# Substitutions in an antibody Fv against a STAS domain protein

The target was a STAS domain protein from Methanoregulaceae.

Target sequence: MELQCENRGEIRVVRVSGRIDSSNADEFSRDIRRVITGGSRQLLLDFAGVPYINSAGLRAVLVAAKSLKMPGDRCVICGLSPEVKEIFELAGFMNILRTYPSVDDAITHW

Starting Fv, numbered sequentially along each chain: VH: QVQLVQSGAEVRKPGASTKVSCKASGYTFTSYTMHWVRQAPGQGLEWMGIIFPLIGEATYAQKLQGRVTMTRDTSTSTVYMELSSLRSEDTAVYYCARQLSRNTRGLLPLAYWGQGTLVTVSS VL: QSVLTQPSSVSGTPGQRVTISCSGSSSNIGRNGVNWYQQLPGTAPKLLIYGNNNRPSGVPDRFSGSKSGTSASLAISGLQSEDEADYYCAAADNNGNTGVFGGGTKLTVL

Predicted complex (target, then binder):
């Protein structure tokens, strides 16, 4: 599992690649937290390279979303595969997270 | 048929705690979020927080942060809301409510509600 | 003192069309879907409208919702005596992780 970051204007885009499972969920959580504590308040998580996520990874995503709680903060997800999208739905994450098919779609509707 | 059945009315003194239960049936318990909403007598609705039963995490309204805890027991399909350091202002009917559907966007489309639990805080 | 502002009361006669307004901000109504609830005396709230203008199954089409900018409106056409109730608007706030309700509107059918 690997993170690559870039900026699209004020939006920090975090491209996530690889499986998120028990072997790396703590690392994933720490890495996302560093992006947020580094001052990024407009966060786009690109999951196009993520074929699988477990409950520990889901917890890390929720913790990230919870930390962006100020007016104007945003945490948006894009690129969910059908399988990972179903996991997000089963966890109830559609209640709290806005999702789009791609980076460009998410930025267009920002 | 979705059903949410809450525990009975309670009377508490200021400074005590209350723990209200909400037993769910008629659906896959871990696949849907559960919210708590309260209503003081003669007042409007106030959102308290949301629990994600699959992972056991919860998020709370900021004004209640530090006094409220939401938990669940997947073996009994039950969620709990505990409110500590009770004040007279906490006198209210407490509702559990489930999201409309797994893929409906937004925090507050709540289609299924428990019957409500009156918690009275009086000295 | 509610984050979302509603009139305290509205009234109408049977057959009329009434509207209930809900005013918010860019952090709630401006970027999140608006939901409406009906509460009959002594009962739990009932979802009438979600995502600005969608009706759940079983809600009559004389109930409709709309949104413009940071304001929303519930319209009830063909007003009936059983519509006498309290009505609440609701939306997510901040990054979609906080729920807010309007103060409620008492509808009286004359």
């Amino acid at each position: 599992m690997e993170l690559q970051c870039e900026n699209r204007g004020e939006i920090r885009v975090v491209r996530v690649s690889g499986r998120i499972d028990s072997s790396n969920a703590d690392e994933f959580s720490r890495d996302i937290r560093r992006v947020i504590t580094g001052g990024s308040r407009q966060l786009l998580l690109d999951f196009a390279g993520v074929p699988y996520i477990n409950s520990a990874g889901l917890r890390a995503v929720l913790v990230a979303a919870k930390s962006l709680k100020m007016p104007g903060d945003r945490c948006v997800i894009c690129g969910l595969s059908p399988e990972v999208k179903e996991i997000f739905e089963l966890a109830g994450f559609m209640n709290i997270l806005r999702t789009y098919p791609s980076v460009d779609d998410a930025i267009t509707h920002w | 048929q979705v059903q949410l059945v809450q525990s009975g009315a309670e009377v508490r003194k200021p400074g005590a705690s209350t723990k209200v239960s909400c037993k769910a049936s008629g659906y896959t318990f871990t696949s849907y979020t559960m919210h708590w909403v309260r209503q003081a007598p003669g007042q409007g609705l106030e959102w308290m927080g949301i629990i994600f039963p699959l992972i056991g995490e919860a998020t709370y309204a900021q004004k209640l942060q530090g006094r409220v805890t939401m938990t669940r027991d997947t073996s009994t399909s039950t969620v709990y809301m505990e409110l500590s350091s009770l004040r007279s202002e906490d006198t209210a009917v407490y509702y559990c409510a489930r999201q409309l559907s797994r893929n409906t966007r937004g925090l507050l489309p709540l289609a299924y509600w428990g019957q409500g639990t009156l918690v009275t805080v009086s000295s | 003192q509610s984050v979302l502002t509603q009139p305290s009361s509205v009234s109408g006669t049977p057959g009329q069309r009434v509207t209930i307004s809900c005013s918010g901000s860019s952090s709630n109504i401006g970027r999140n879907g608006v939901n409406w609830y009906q509460q009959l005396p002594g009962t739990a709230p009932k979802l009438l409208i979600y995502g600005n203008n969608n009706r759940p199954s079983g809600v009559p089409d004389r109930f409709s919702g709309s949104k413009s900018g940071t304001s929303a409106s519930l319209a009830i056409s063909g007003l009936q005596s059983e519509d006498e109730a309290d009505y609440y608007c609701a939306a997510a706030d901040n990054n979609g992780n906080t729920g807010v309700f309007g103060g409620g509107t008492k509808l009286t059918v004359l």

All structures and outcomes here were computed, with each ranking taken from a predicted interface rather than an experiment.

## VL Asn32 to Gln and Asn94 to Gln

Lengthening these amides in CDR-L1 and CDR-L3 gave a mutant that ranked worse than the starting design, which remained the parent. VL Asn32 had hydrogen-bonded to target Arg98, and VL Asn94 to the backbone of target Lys69. Neither glutamine kept its bond, suggesting that the extra methylene put the amides out of position.

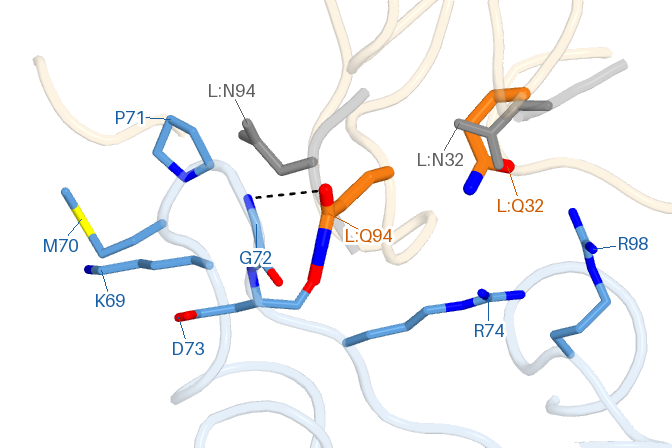
VL Asn94 to Gln and Asn32 to Gln near target Lys69 and Arg98, with old side chains gray, new ones orange and target residues blue. Dashes in these pictures mark polar contacts in a single prediction; only those that persist from model to model count as bonds in the text.

## VL Asn95 to Ser and Asn97 to Leu

This CDR-L3 pair ranked better and became the parent. VL Leu97 traded a hydrogen bond to the backbone of target Ala65 for packing against target Leu62, Ala65, Lys66 and Ile96. VL Ser95 left target Arg74 and Cys75 to rest on Lys69. Covering a largely nonpolar helical surface with leucine plausibly helped, though the serine may have contributed.

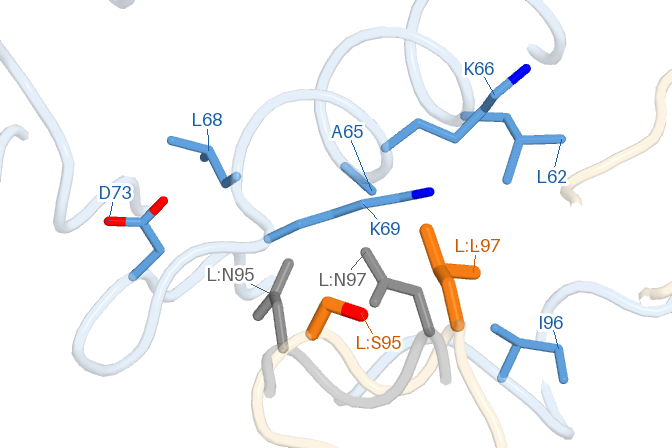
VL Asn97 to Leu and Asn95 to Ser, with target Leu62, Ala65, Lys66, Lys69 and Ile96.

## VH Asn103 to Thr, VL Leu97 to Asp

With threonine in CDR-H3 and aspartate in CDR-L3, the mutant ranked far worse. VH Thr103 settled against target Glu89, but VL Asp97 kept none of the leucine's packing. A carboxylate is costly to bury against nonpolar side chains, making it the likelier cause.

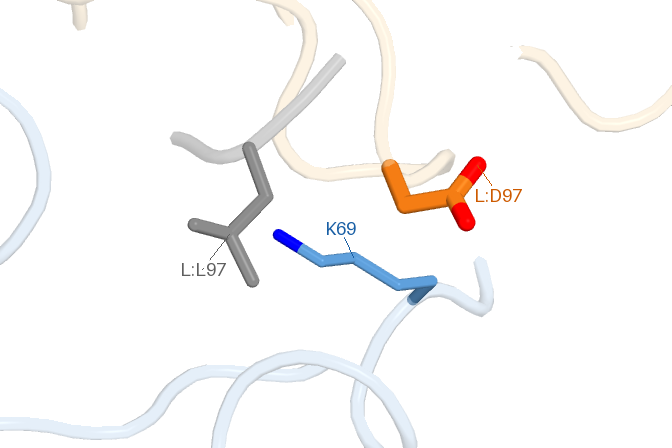
VL Leu97 to Asp near target Lys69, with the parent laid onto the mutant's pose.

## VH Arg102 to Gln, VL Ser95 to Arg

Removing an arginine from CDR-H3 and adding one to CDR-L3 ranked worse. VH Gln102 only grazed the target, as the arginine had, while VL Arg95 kept the contact with target Lys69 and also reached Asp73. These contacts did not explain the decline.

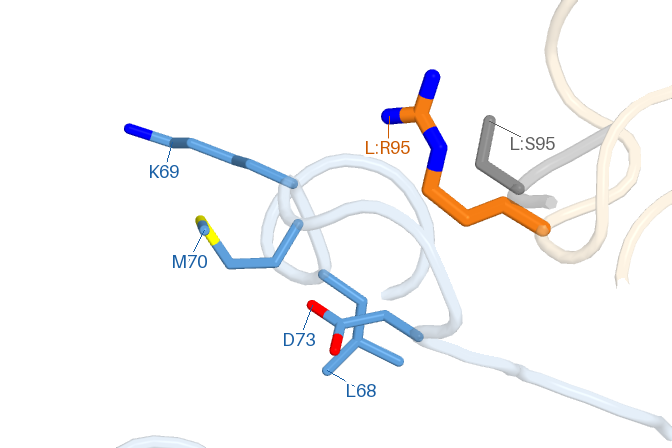
VL Ser95 to Arg beside target Lys69 and Asp73.

## VH Phe52 to His and Leu54 to Pro, VL Ser95 to Tyr and Leu97 to Lys

These CDR-H2 and CDR-L3 substitutions ranked far worse, and the complex could not be modelled reliably. In the parent, VH Phe52 lay against target Leu62, Gly92, Phe93 and Ile96, and VH Leu54 against target Ala91. More polar residues at VH 52 and VL 97 may have disrupted hydrophobic packing, and proline may have distorted CDR-H2.

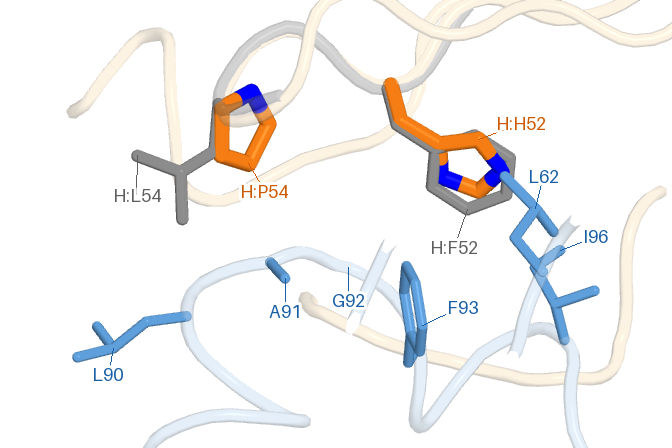
VH Phe52 to His and Leu54 to Pro, laid onto the parent's pose near target Leu62, Ala91, Phe93 and Ile96.

## VH Ile55 to Tyr and Asn103 to Asp

Tyrosine in CDR-H2 with aspartate in CDR-H3 ranked far worse and left the binding mode uncertain. VH Ile55 had fitted against target Ser55, Leu58 and Phe93, where a phenol ring may have been too large. VH Asp103 could also have been repelled by target Glu89.

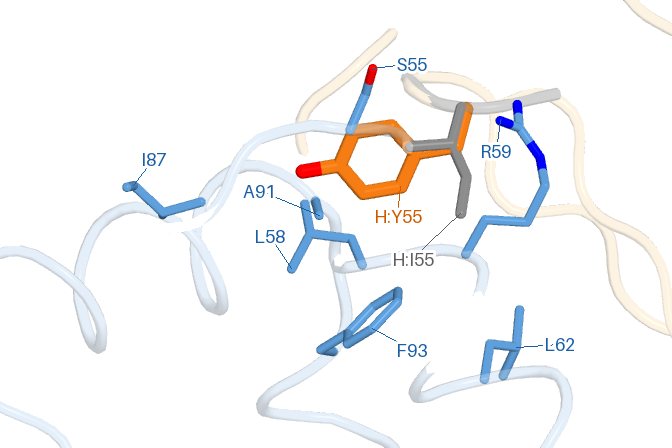
VH Ile55 to Tyr, laid onto the parent's pose among target Ser55, Leu58, Arg59 and Phe93.

## VH Arg105 to Phe and Leu107 to Ile

This CDR-H3 mutant ranked better, and both substitutions were carried forward. VH Arg105 had only brushed target Asn95, whereas the phenylalanine lay across target Ile96, Leu97 and Arg98. VH Ile107 kept target Ile96 and added Asn95. Elsewhere, VH Asn103 gained packing with target Glu89, and VH Glu57 lost its salt bridge to target Lys66. A neutral ring probably suited the surroundings of target Arg98 better than another positive charge, although neither substitution was tested alone.

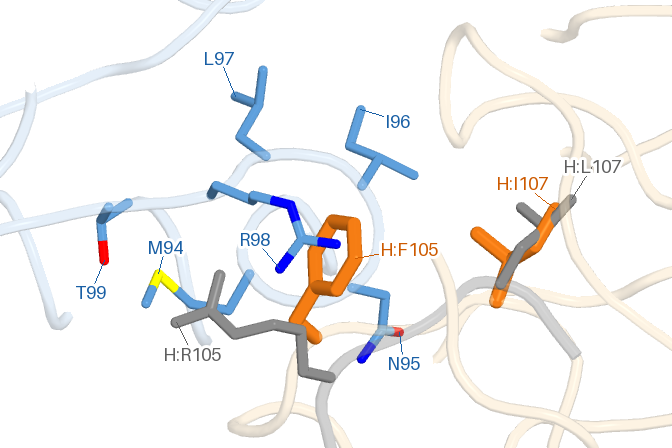
VH Arg105 to Phe and Leu107 to Ile along target Asn95, Ile96, Leu97 and Arg98.

## VH Gly106 to Leu, VL Asn32 to Glu, Asn94 to Lys and Leu97 to Phe

Together these ranked far worse, with no dependable placement on the target. In the parent, VH Gly106 shared a main-chain hydrogen bond with target Asn95, and VL Asn94 bonded to the backbone of target Met70 and Asp73. Losing glycine's flexibility, removing that amide or crowding the VL Leu97 site could each have contributed.

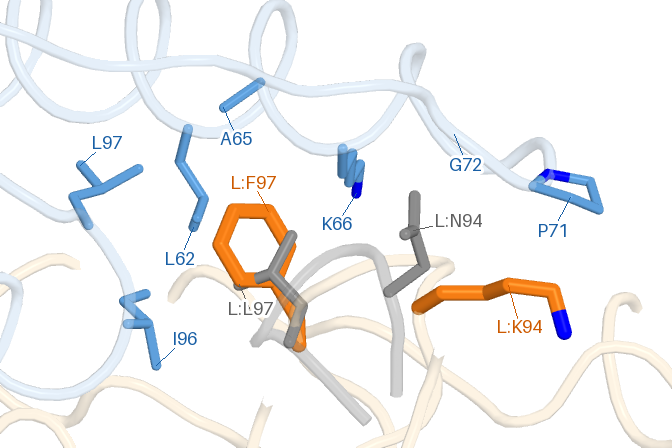
VL Leu97 to Phe and Asn94 to Lys, with target Leu62, Ala65, Lys66, Pro71 and Ile96.

## VH Thr33 to Pro and Leu54 to Arg

Altering CDR-H1 and CDR-H2 in this way ranked far worse and yielded no trustworthy complex. VH Thr33 and Leu54 had touched target Gly92 and Ala91, respectively. Those small residues offer no charged partner for arginine, and proline restricts the backbone, so either change might have been responsible.

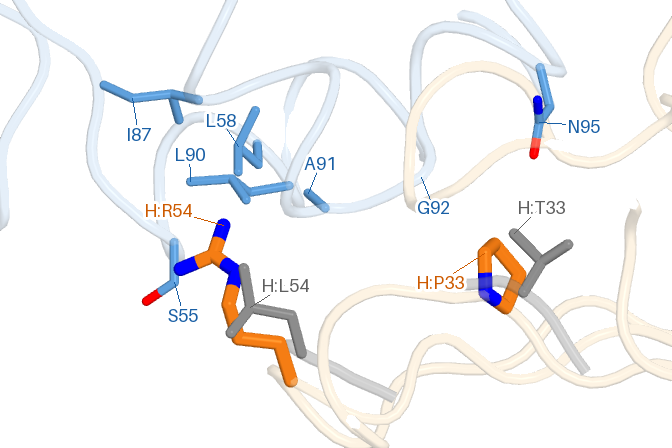
VH Leu54 to Arg and Thr33 to Pro, laid onto the parent's pose near target Ala91, Gly92 and Asn95.

## VH Thr59 to His and Arg102 to Val

The histidine and valine mutant ranked far worse, and its orientation on the target was unresolved. VH Thr59 had rested against target Lys66, where a ring may have fitted poorly. VH Arg102 had only skimmed the surface around target Glu89, so its contacts offered little explanation.

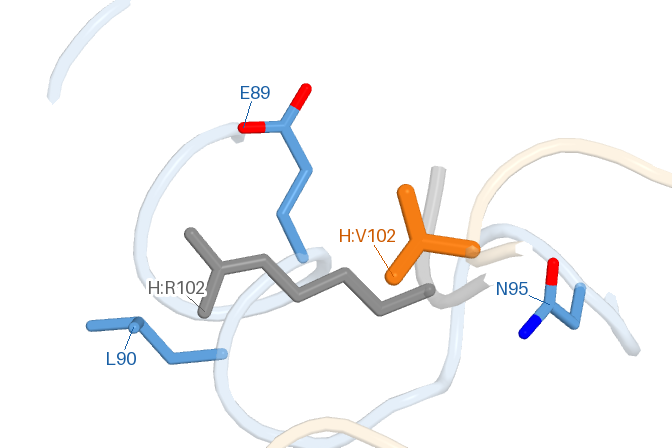
VH Arg102 to Val near target Glu89, Leu90 and Asn95.

## VH Arg102 to Ser, VL Arg31 to Lys

Replacing these arginines in CDR-H3 and CDR-L1 ranked far worse, without a reliable structure. Despite the nearby positive charge of target Arg74, VL Arg31 had hydrogen-bonded to the backbone of target Asp73. Lysine may have lacked the reach or geometry for that bond, but the VH change could also have mattered.

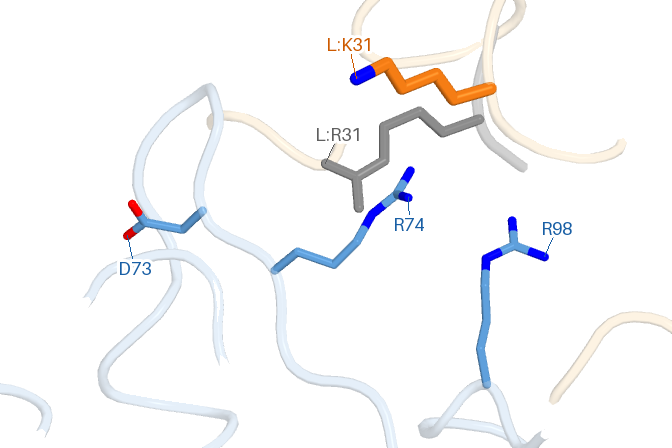
VL Arg31 to Lys, laid onto the parent's pose beside target Asp73, Arg74 and Arg98.

## VH Phe105 to Met, VL Asn94 to His

Methionine in CDR-H3 with histidine in CDR-L3 ranked worse. VH Met105 covered target Asn95 through Arg98, and VL His94 bonded to the target backbone at Lys69 and Met70 instead of Met70 and Asp73. VH Ile107 lost its packing with target Asn95, as did VL Ser95 with target Lys69, while polar contacts appeared elsewhere. This mixed exchange gave no clear reason for the drop.

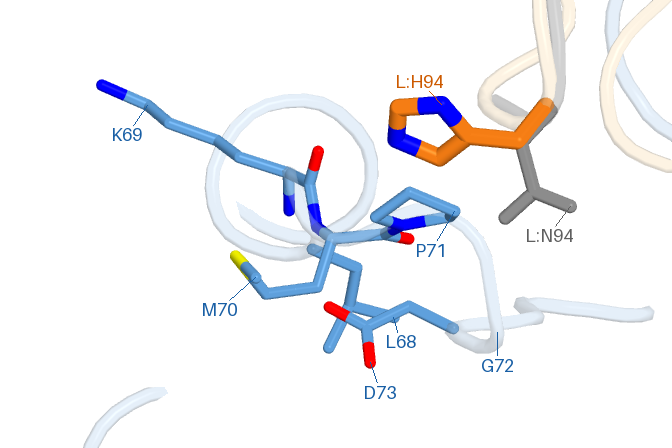
VL Asn94 to His beside target Lys69, Met70, Pro71 and Asp73.

## VH Thr30 to Ala and Phe52 to Gln

This CDR-H1 and CDR-H2 pair ranked far worse. VH position 30 was peripheral before and after, but VH Gln52 retained only target Phe93, giving up Leu62, Gly92 and Ile96. Packing by VH Thr33, Glu57 and Asn103 also diminished. Loss of the aromatic ring from this hydrophobic patch seemed the likelier cause.

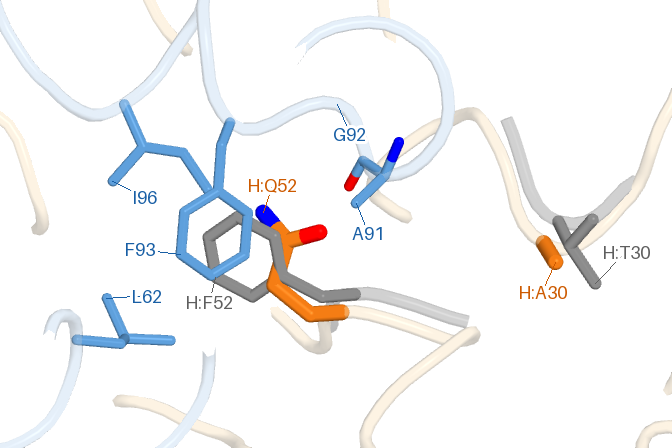
VH Phe52 to Gln and Thr30 to Ala, with target Leu62, Gly92, Phe93 and Ile96.

## VH Ile55 to Trp and Arg102 to Tyr

Introducing these aromatic residues ranked far worse, and the Fv had no well-defined position. VH Ile55 had nestled against target Ser55, Arg59 and Phe93, with its backbone bonded to target Arg59. As with the earlier tyrosine there, excess bulk was a plausible problem, though both mutants carried another substitution.

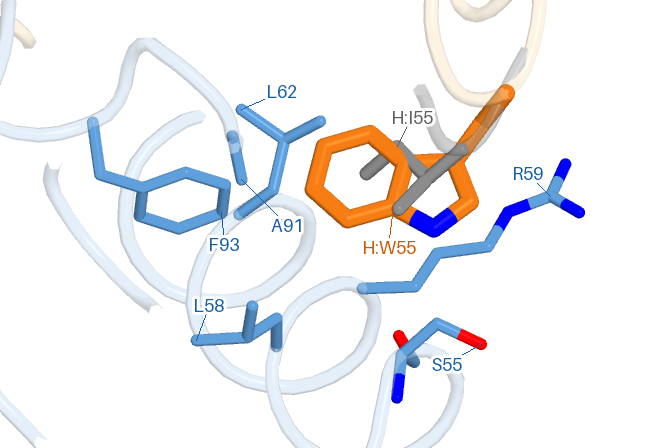
VH Ile55 to Trp among target Ser55, Leu58, Arg59 and Phe93.

## VH Glu57 to Phe, Thr104 to Glu and Pro109 to Ile, VL Thr98 to Ser

The combination ranked better and became the parent. VH Phe57 gave up a salt bridge to target Arg59 but still lay against it and Leu62, and extended to Val63. VH Glu104 preserved a backbone hydrogen bond to target Asn95, while VH Ile109 and VL Ser98 made no lasting target contact. Target Lys66 bonded to VH Thr59 in place of the VH Ala58 backbone. Broader nonpolar coverage of the helix may have outweighed the lost ion pair, although indirect effects on loop shape remained possible.

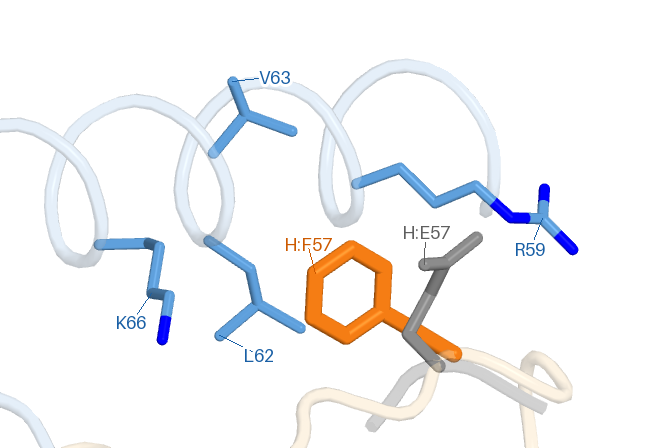
VH Glu57 to Phe against target Arg59, Leu62, Val63 and Lys66.

## VH Glu104 to Thr and Phe105 to Arg, VL Ser95 to Asn and Leu97 to Asn

Restoring these starting residues ranked far worse, so the parent was kept. The VL asparagines regained hydrogen bonds to the target backbone at Ala65 and Cys75, but the leucine's packing disappeared. VH Arg105 brought its charge close to target Arg98, while VH Thr104 kept the backbone bond to target Asn95. The recovered polar contacts apparently could not make up for lost hydrophobic packing and added repulsion.

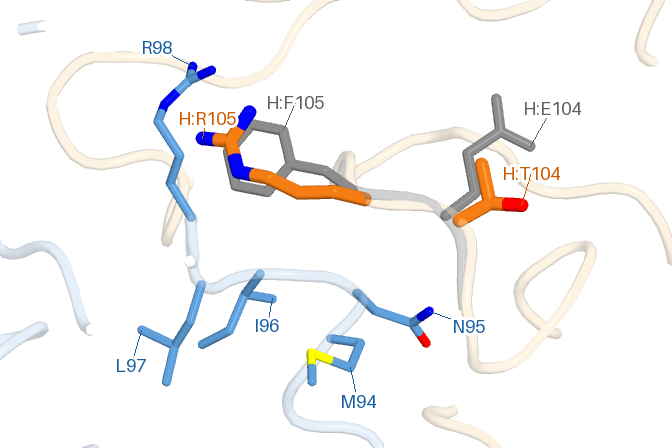
VH Phe105 to Arg and Glu104 to Thr along target Asn95, Ile96, Leu97 and Arg98.

## The resulting design

The best design carried VH Phe57, Glu104, Phe105, Ile107 and Ile109 with VL Ser95, Leu97 and Ser98. It ranked far better than the start, and its interface was predicted with confidence.

Final sequence: VH: QVQLVQSGAEVRKPGASTKVSCKASGYTFTSYTMHWVRQAPGQGLEWMGIIFPLIGFATYAQKLQGRVTMTRDTSTSTVYMELSSLRSEDTAVYYCARQLSRNEFGILILAYWGQGTLVTVSS VL: QSVLTQPSSVSGTPGQRVTISCSGSSSNIGRNGVNWYQQLPGTAPKLLIYGNNNRPSGVPDRFSGSKSGTSASLAISGLQSEDEADYYCAAADNSGLSGVFGGGTKLTVL

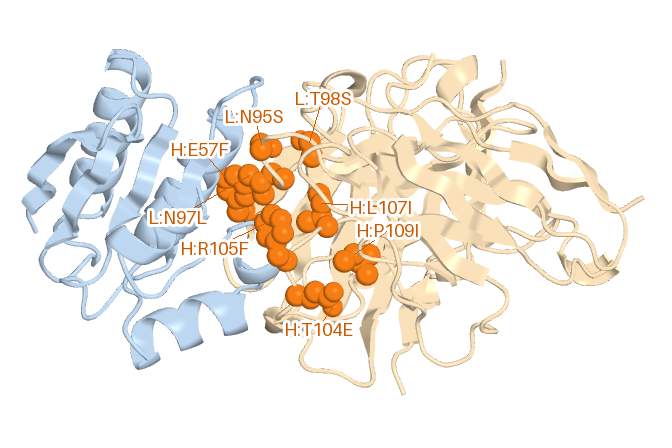
The final complex, with the target pale blue, the binder pale orange and side chains that differ from the start as orange spheres.

## What the predictions favored

The predictions favored nonpolar side chains over the target's helical surface around Leu62, Ala65, Phe93 and Ile96. That meant phenylalanine at VH 52, 57 and 105, and medium-sized aliphatic residues at VH 54, 55 and 107 and VL 97. Because substitutions always came in groups, each positional preference was an inference.

Around this core, the preferred design held target Asn95 through the backbone of VH Ser101, Glu104 and Gly106. It also used small hydroxyl residues, VH Ser31 and Thr59, to bond with the target Leu90 backbone and Lys66, and VL Arg31 and Asn94 to engage the target loop from Met70 to Asp73.

The predictions disfavored mutants with polar or charged residues at VH 52 or VL 97, aromatic rings at VH 55 or VL 97, proline at VH 33 or 54, or arginine at VH 105. Every mutant that replaced VH Arg102 also ranked worse, which argued for keeping it even though its light contacts did not show why.